The chemical problem at this site was to cover a largely hydrophobic surface while accommodating the charged side chains and polar loop backbone around it. The target was ABC-three component system middle component 2, from Pseudomonadaceae, possibly a single domain of that protein, and the binder was a 68-residue minibinder.

Target sequence: MEEVELSKSRMMLFNGPVETGIRSLVILNAAYPRLYDINELVWLDHLIVHSEDIGGPPSMHPKLPQRTGEVLVRRSLVQEGLSLMHRLGLISIEPSDTGVCYQATDDAHPLVNLLNTEYSQNLKSRAQWLADFMAPMSGAEIKKLVLTKIGNWEIEFQGDLAPEVTNYGL

Starting binder: SVREALEFFIYTFDEKGAEIVEIIERQGERGPNSEFTIEEKRLLRAYMQMIKEAADRLIEAVEEAEAQ

Predicted structure:
């Protein structure tokens, strides 16, 4: 019954490591000079195209059913994408109080400016919205938001979080 | 060169990505449960393959440069 409808939701838009790296670059460029760690970038990779999940503007991509292992695949793609963007000189790896973080370099902005279609302008707009939304939030607050709003995805990805952590108020 | 492969990927992704999104939006306008047409499926496969090939070319260029 639901297998027919799931075939359309199985379409993973732009889900290669280079495409994922470009999304991370757009996210980091909009948030400059903010540093994000790998976990935050994985959450932001989802949220930039699913902004309605946290009460934001209309989502750019259709919602996909959560699947076993899908979060782990996204983390792998983000890691590969960040590695590539770093090797290209478009992001830097920076130490911070919370560990290893990433930041856009001066070369990011000119490259991001080459993205000119309506889709890419919407992606940049969502990245800017995320940057503004996240600006007053710590990494811990972002994690709490994701756990509260996305639930199953966060629980599968963050297997060491106790359920009582998700009962913190907004 | 690496820079040429990077720019080729960016232009391919931007152009073909936009076409992919248009196809999906047209399908959604027909109804959320509608199927992609045969032509739409053909185009989606072709555009996604073009993006993948540009991505592979960039990765190969980076690896080749690093082997020098």
């Amino acid at each position: 019954m639901e297998e027919v409808e799931l075939s359309k939701s199985r379409m993973m838009l732009f889900n290669g490591p280079v495409e994922t790296g470009i999304r991370s670059l757009v996210i980091l460029n909009a948030a400059y000079p903010r540093l994000y760690d790998i976990n935050e970038l994985v959450w932001l990779d989802h949220l930039i195209v699913h902004s309605e999940d946290i009460g934001g503007p209309p989502s750019m991509h259709p919602k996909l059913p959560q699947r076993t292992g899908e979060v782990l695949v996204r983390r792998s793609l983000v890691q590969e994408g960040l590695s590539l963007m770093h090797r290209l000189g478009l992001i830097s790896i920076e130490p911070s109080d919370t560990g290893v973080c990433y930041q856009a370099t001066d070369d990011a902005h000119p490259l991001v400016n080459l993205l000119n279609t309506e889709y890419s302008q919407n992606l940049k707009s969502r990245a800017q919205w995320l940057a503004d939304f996240m600006a007053p939030m710590s990494g811990a607050e972002i994690k709490k938001l994701v756990l509260t709003k996305i639930g199953n995805w966060e629980i599968e990805f963050q297997g060491d979080l106790a359920p009582e952590v998700t009962n913190y108020g907004l | 060169s690496v820079r040429e492969a990077l720019e080729f990927f960016i232009y391919t992704f931007d152009e073909k990505g936009a076409e992919i999104v248009e196809i999906i939006e047209r399908q959604g306008e027909r109804g959320p449960n509608s199927e992609f047409t045969i032509e739409e499926k053909r185009l989606l496969r072709a555009y996604m393959q073009m993006i993948k090939e540009a991505a592979d070319r960039l990765i190969e260029a980076v690896e080749e440069a690093e082997a020098q």

At the start, the binder's first helix lay against target F14, I22, L111 and L115 and reached the loop around T117. Its second helix covered target V18, L84 and L88. Each candidate carried one binder replacement and was compared with the reference, the best design up to that point. All structures were computed, so every effect on binding is a prediction and not a measurement.

## Candidate 1: A18D

The A18D change was predicted to hurt binding. Alanine had rested against target T117, and aspartate added hydrogen bonds to T117 and the backbone of Y119. These did not explain the loss, though a carboxylate must shed water to make such bonds and may not recover that cost.

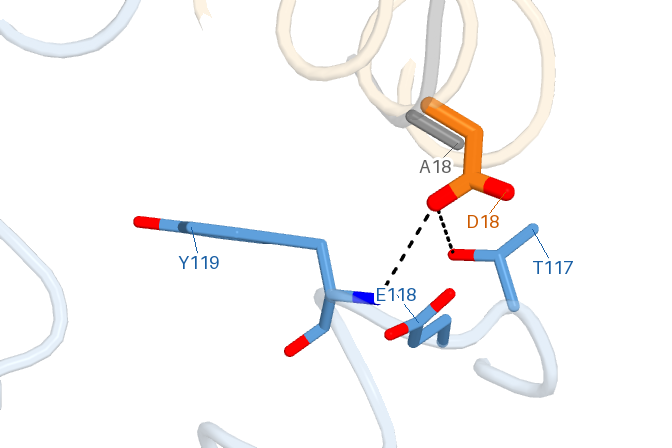
Binder A18D beside target T117, E118 and Y119, with the old side chain gray, the new one orange and target residues blue. The close-ups each come from a single predicted structure, whose polar contacts are dashed; the text goes by what most predictions agree on, which may be fewer bonds.

## Candidate 2: Q27H

For Q27H, the computed verdict was neutral. Glutamine had only grazed target K8, and histidine found no lasting partner, so little was at stake. The starting design remained the reference.

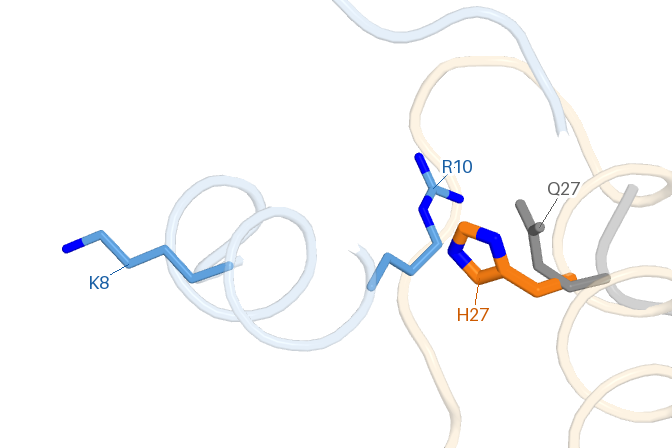
Binder Q27H near target K8 and R10.

## Candidate 3: V21S

Relative to the reference, V21S improved predicted binding. Valine had touched target F14 and Y119, whereas serine touched only Y119. Binder D14 gained a hydrogen bond from its backbone to target T117, and binder I24 reached target P62, while binder L6 left target L88. A smaller side chain may have let the helix settle against the loop. V21S was carried forward.

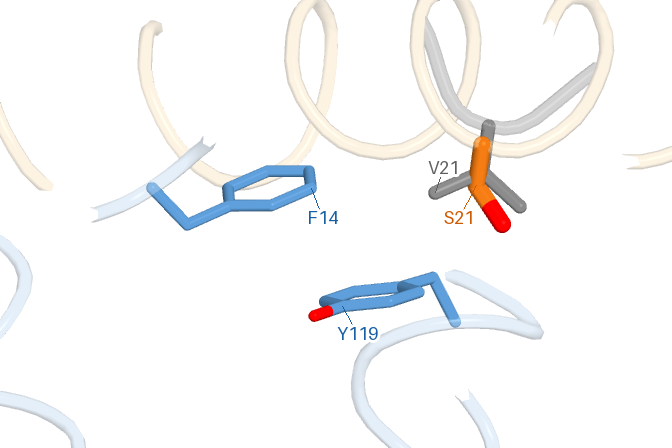
Binder V21S beside target F14 and Y119.

## Candidate 4: A46K

In the A46K variant, the modelled association was weaker than in the reference. Neither residue at this second-helix position touched the target consistently, so the contacts offered no explanation.

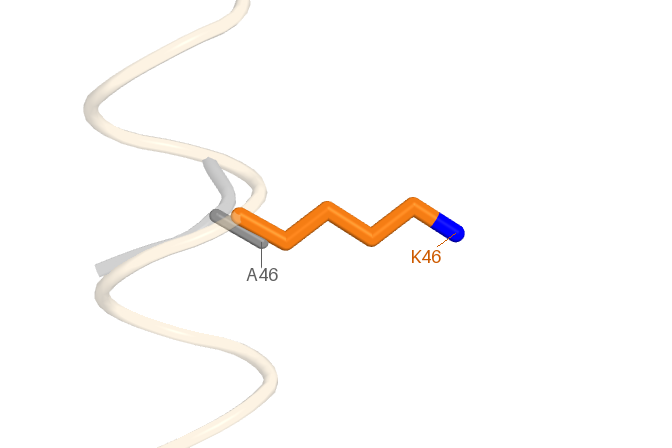
Binder A46K, with no target residue close enough to draw.

## Candidate 5: D14W

With D14W, the binder was expected to bind far less strongly. Aspartate had hydrogen-bonded to target T117, S120 and the backbone of N116 and T117. The tryptophan variant could not be placed reliably. A bulky indole cannot accept hydrogen bonds as a carboxylate does, and it probably dismantled this polar anchor.

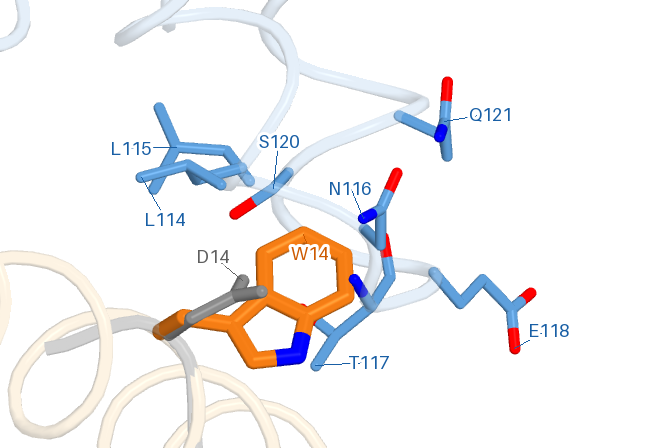
Binder D14W laid onto the earlier design's pose, near target L115, N116, T117 and S120.

## Candidate 6: I59L

Once I59L was made, predicted binding was poorer. Leucine kept isoleucine's contact with target V18 and added L84. However, binder L58 lost target L88, and binder V62 lost R87 and L88. Moving the side chain's branch point apparently disturbed its neighbours' fit.

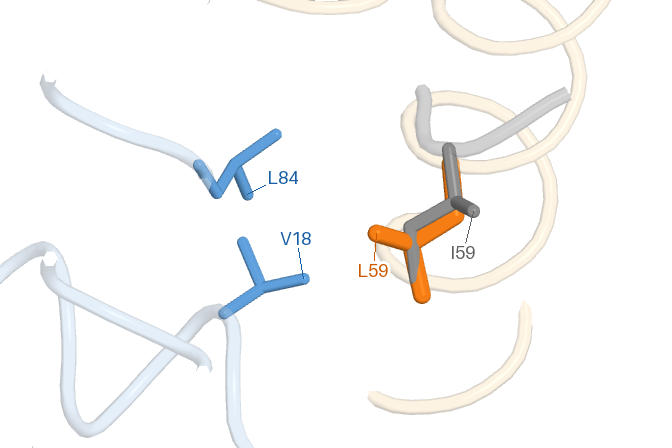
Binder I59L beside target V18 and L84.

## Candidate 7: L6K

The L6K change hurt predicted binding severely. Binder L6 had nestled against target L111, and with lysine the complex had no dependable arrangement. Placing a charge among the target's leucines was probably costly.

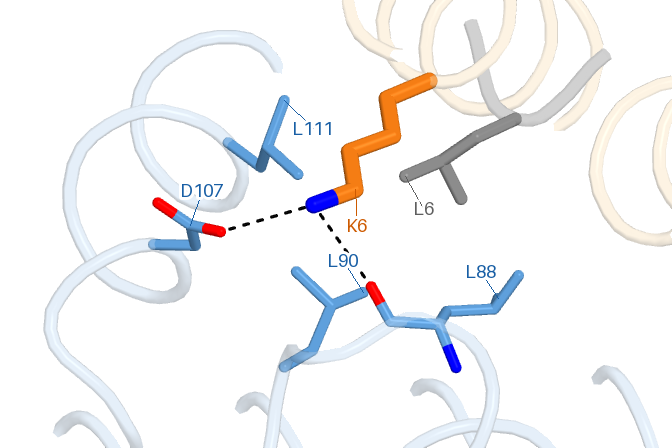
Binder L6K near target L88, L90, D107 and L111.

## Candidate 8: V62W

For V62W, the computed verdict was a large loss. Valine had fitted against target L84, R87 and L88, while tryptophan left the binder's position uncertain. Both are hydrophobic, so excess bulk was the likelier cause.

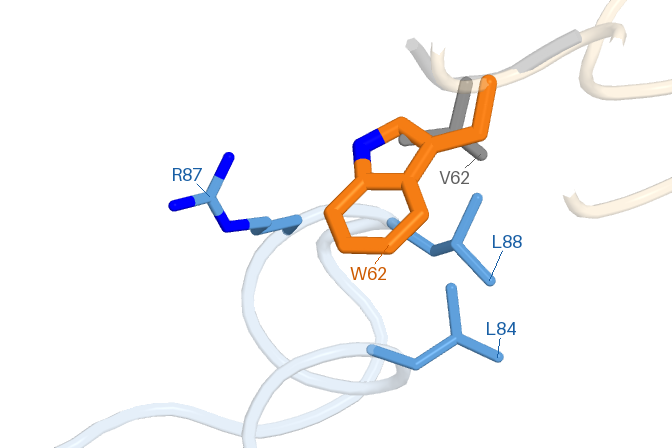
Binder V62W beside target L84, R87 and L88.

## Candidate 9: L6Y

L6Y sharply reduced predicted binding relative to the reference. As with lysine, no trustworthy arrangement replaced the one in which leucine met target L111. Together, the two variants suggested a need for a compact, nonpolar side chain.

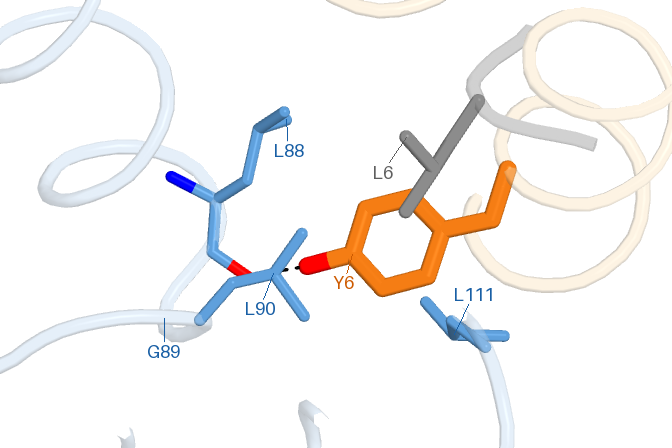
Binder L6Y near target L88, L90 and L111.

## Candidate 10: F36Y

In the F36Y variant, modelled binding was about as strong as in the reference. Phenylalanine, in the binder's loop, had no persistent partner in that reference, while tyrosine touched the target's L6. This peripheral contact brought no clear benefit, and F36 was retained.

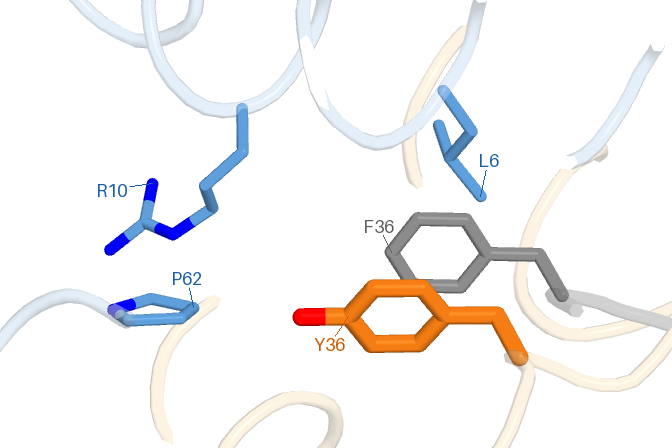
Binder F36Y near target L6, R10 and P62.

## Candidate 11: F9Y

Given F9Y, the binder was expected to bind less strongly. Tyrosine kept phenylalanine's contacts with target V18, E19 and I22 and added a hydrogen bond to E19. Binder L6 also regained target L88. These gains did not account for the result, although partly burying a hydroxyl may have carried a penalty.

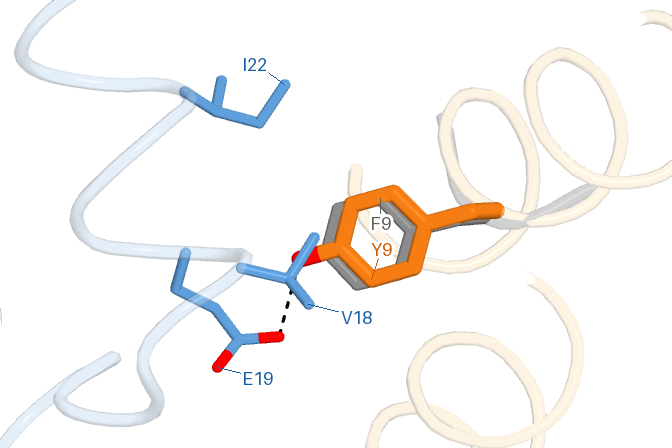
Binder F9Y beside target V18, E19 and I22.

## Candidate 12: A18D

When A18D was made on the reference containing S21, predicted binding was better. Where alanine had simply touched target T117, aspartate hydrogen-bonded to it and to the backbone of both E118 and Y119. Binder K41 lost contact with target L6.

The E118 bond had been absent in candidate 1, which differed only in having valine at position 21. Serine, about one helical turn away, may have given the carboxylate room to approach more favorably. A18D joined V21S in the reference.

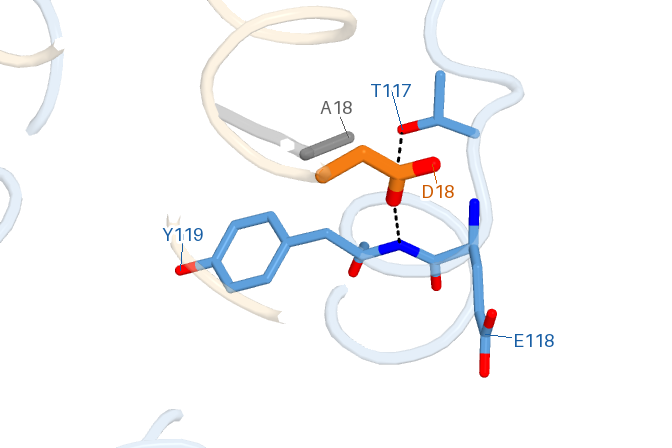
Binder A18D beside target T117, E118 and Y119.

## Candidate 13: S21I

The S21I change was predicted to hurt binding greatly. Isoleucine touched target Y119, as serine had. Binder I24 and F36 gained target M11 and binder L6 gained L88, while binder M48 lost target L13. Since serine had also outperformed valine, a bulky, branched side chain here probably hindered the helix's seating.

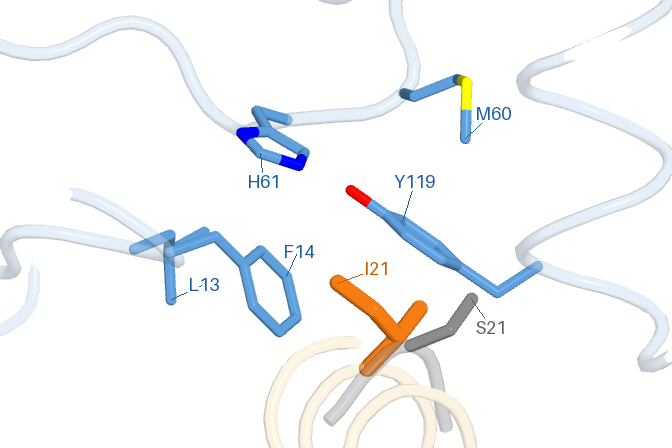
Binder S21I near target L13, F14, M60, H61 and Y119.

## Candidate 14: L58Y

For L58Y, the computed verdict was a heavy loss. Leucine had lain against target L88, whereas the tyrosine variant had no well-defined placement. A rigid ring with a polar tip presumably fitted this aliphatic patch poorly.

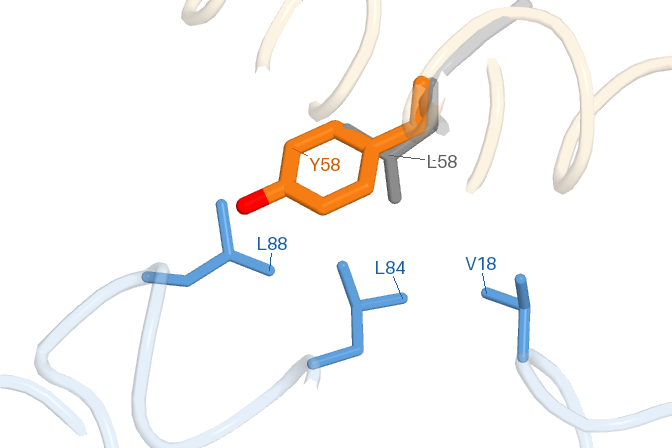
Binder L58Y laid onto the earlier design's pose, near target V18, L84 and L88.

## Candidate 15: L44A

Against the reference, L44A reduced predicted binding. Leucine had covered target L13, but alanine only brushed target L6, and the binder shifted. Despite some new nonpolar contacts, binder D18 lost its bond to the target E118 backbone, and binder E35 approached the like-charged target E3. L44 therefore seemed to help hold the binder in register.

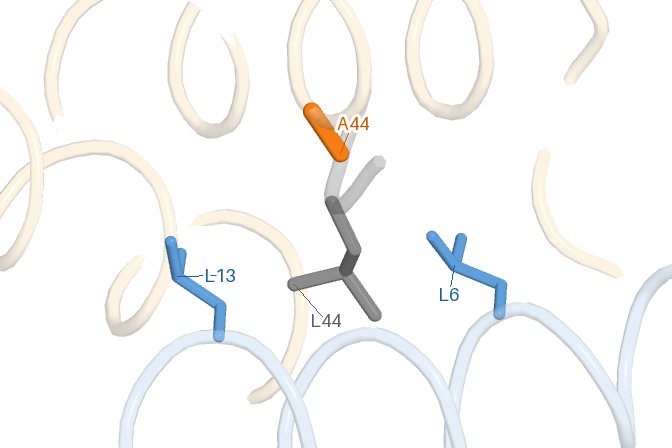
Binder L44A near target L6 and L13.

## Candidate 16: Y47H

In the Y47H variant, the modelled association was stronger than in the reference. Neither residue made sustained contact with the target. Elsewhere, binder F13 gained target L123, D18 came against E118, and F36 reached M11. The benefit was presumably indirect, though its mechanism was unclear. Y47H was carried forward.

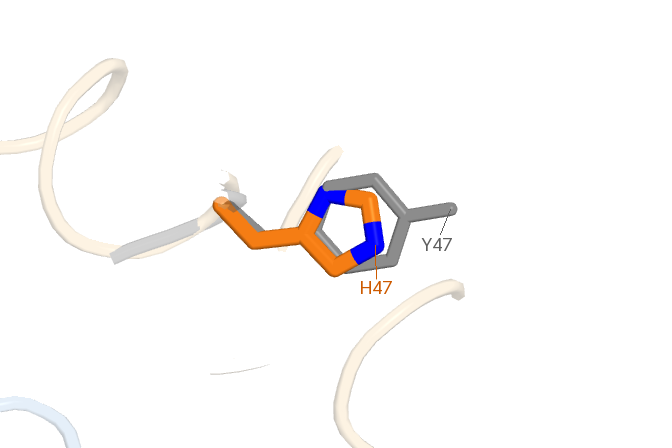
Binder Y47H, with no target residue close enough to draw.

## Candidate 17: L58M

With L58M, the binder was expected to bind less strongly. Methionine exchanged leucine's contact with target L88 for V18 and L84, and binder I10 lost target L111. Its flexible chain may have been easier to accommodate than tyrosine's ring, yet leucine's shape appeared to fit better than either.

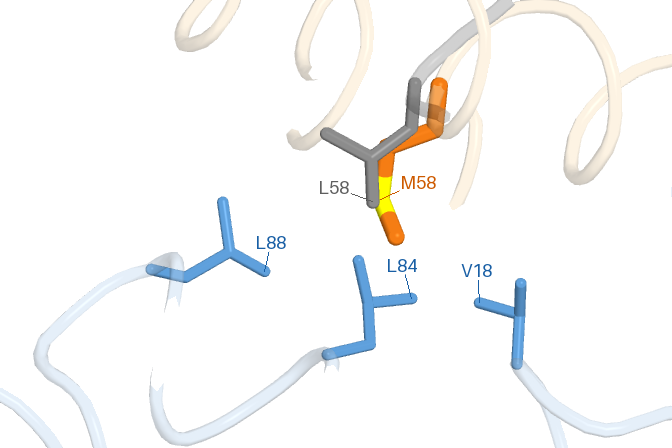
Binder L58M beside target V18, L84 and L88.

## Candidate 18: F9Y

When F9Y was made on the reference that now included D18 and H47, predicted binding was comparable. Tyrosine kept target V18 and I22 and traded close packing with E19 for hydrogen bonds to it, including its backbone. Binder F13 lost target L123. In neither background did the hydroxyl bring a net gain, so F9 stayed.

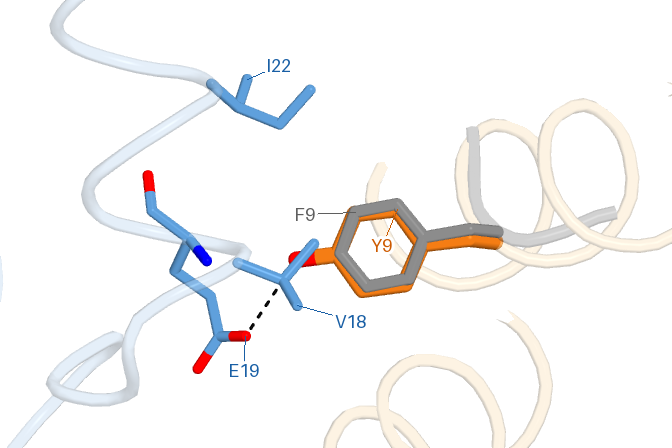
Binder F9Y beside target V18, E19 and I22.

## Candidate 19: Q27F

The Q27F change hurt predicted binding. Glutamine had skimmed target P62, while phenylalanine leaned on target R10. Binder F13 lost target L123, I20 lost L13, and F36 lost P62. Unlike the smaller, polar histidine tried earlier, this ring seemed to gain an edge contact at the expense of packing elsewhere.

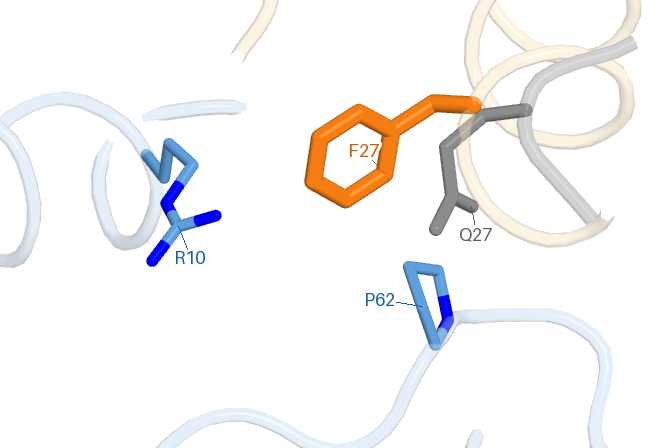
Binder Q27F near target R10 and P62.

## The resulting design and the site's preferences

The best design was candidate 16, carrying A18D/V21S/Y47H. It was predicted to bind far better than the start, with a confidently modelled interface.

Final binder: SVREALEFFIYTFDEKGDEISEIIERQGERGPNSEFTIEEKRLLRAHMQMIKEAADRLIEAVEEAEAQ

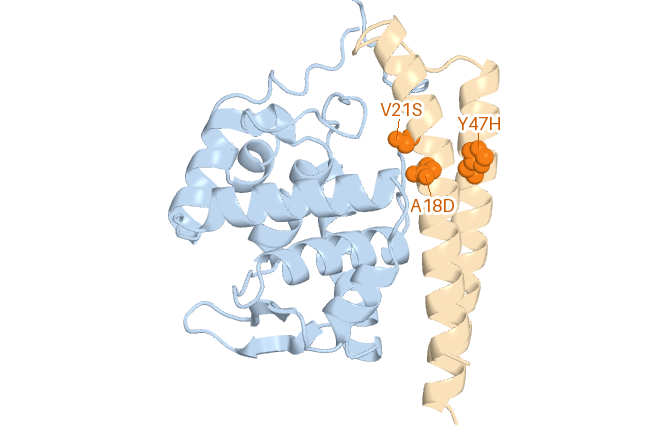
The final complex, with the target pale blue, the binder pale orange and the side chains at A18D, V21S and Y47H as orange spheres.

The predictions favored closely fitted nonpolar side chains across the hydrophobic surface. On the first helix, binder L6 and I10 covered target L111, while F9 and F13 lay around target E19 and I22. On the second, binder L58, I59 and V62 met target L88, V18 and L84 respectively, and L44 covered target M11 and L13. Binder E66 formed a salt bridge with target R87, although E66, I10 and F13 were never varied.

At the target segment from N116 to S120, the predictions favored aspartates at binder positions 14 and 18 as hydrogen-bond acceptors, the latter only alongside the small serine at 21. They also preferred histidine to tyrosine at 47, away from direct contact.

They disfavored lysine at binder positions 6 and 46, large rings at 6, 14, 58 and 62, branched hydrophobic residues at 21, phenylalanine at 27, and trimming L44. Even conservative replacements at 58 and 59 were costly. Overall, the predictions favored preserving the fit of both helices over adding isolated contacts.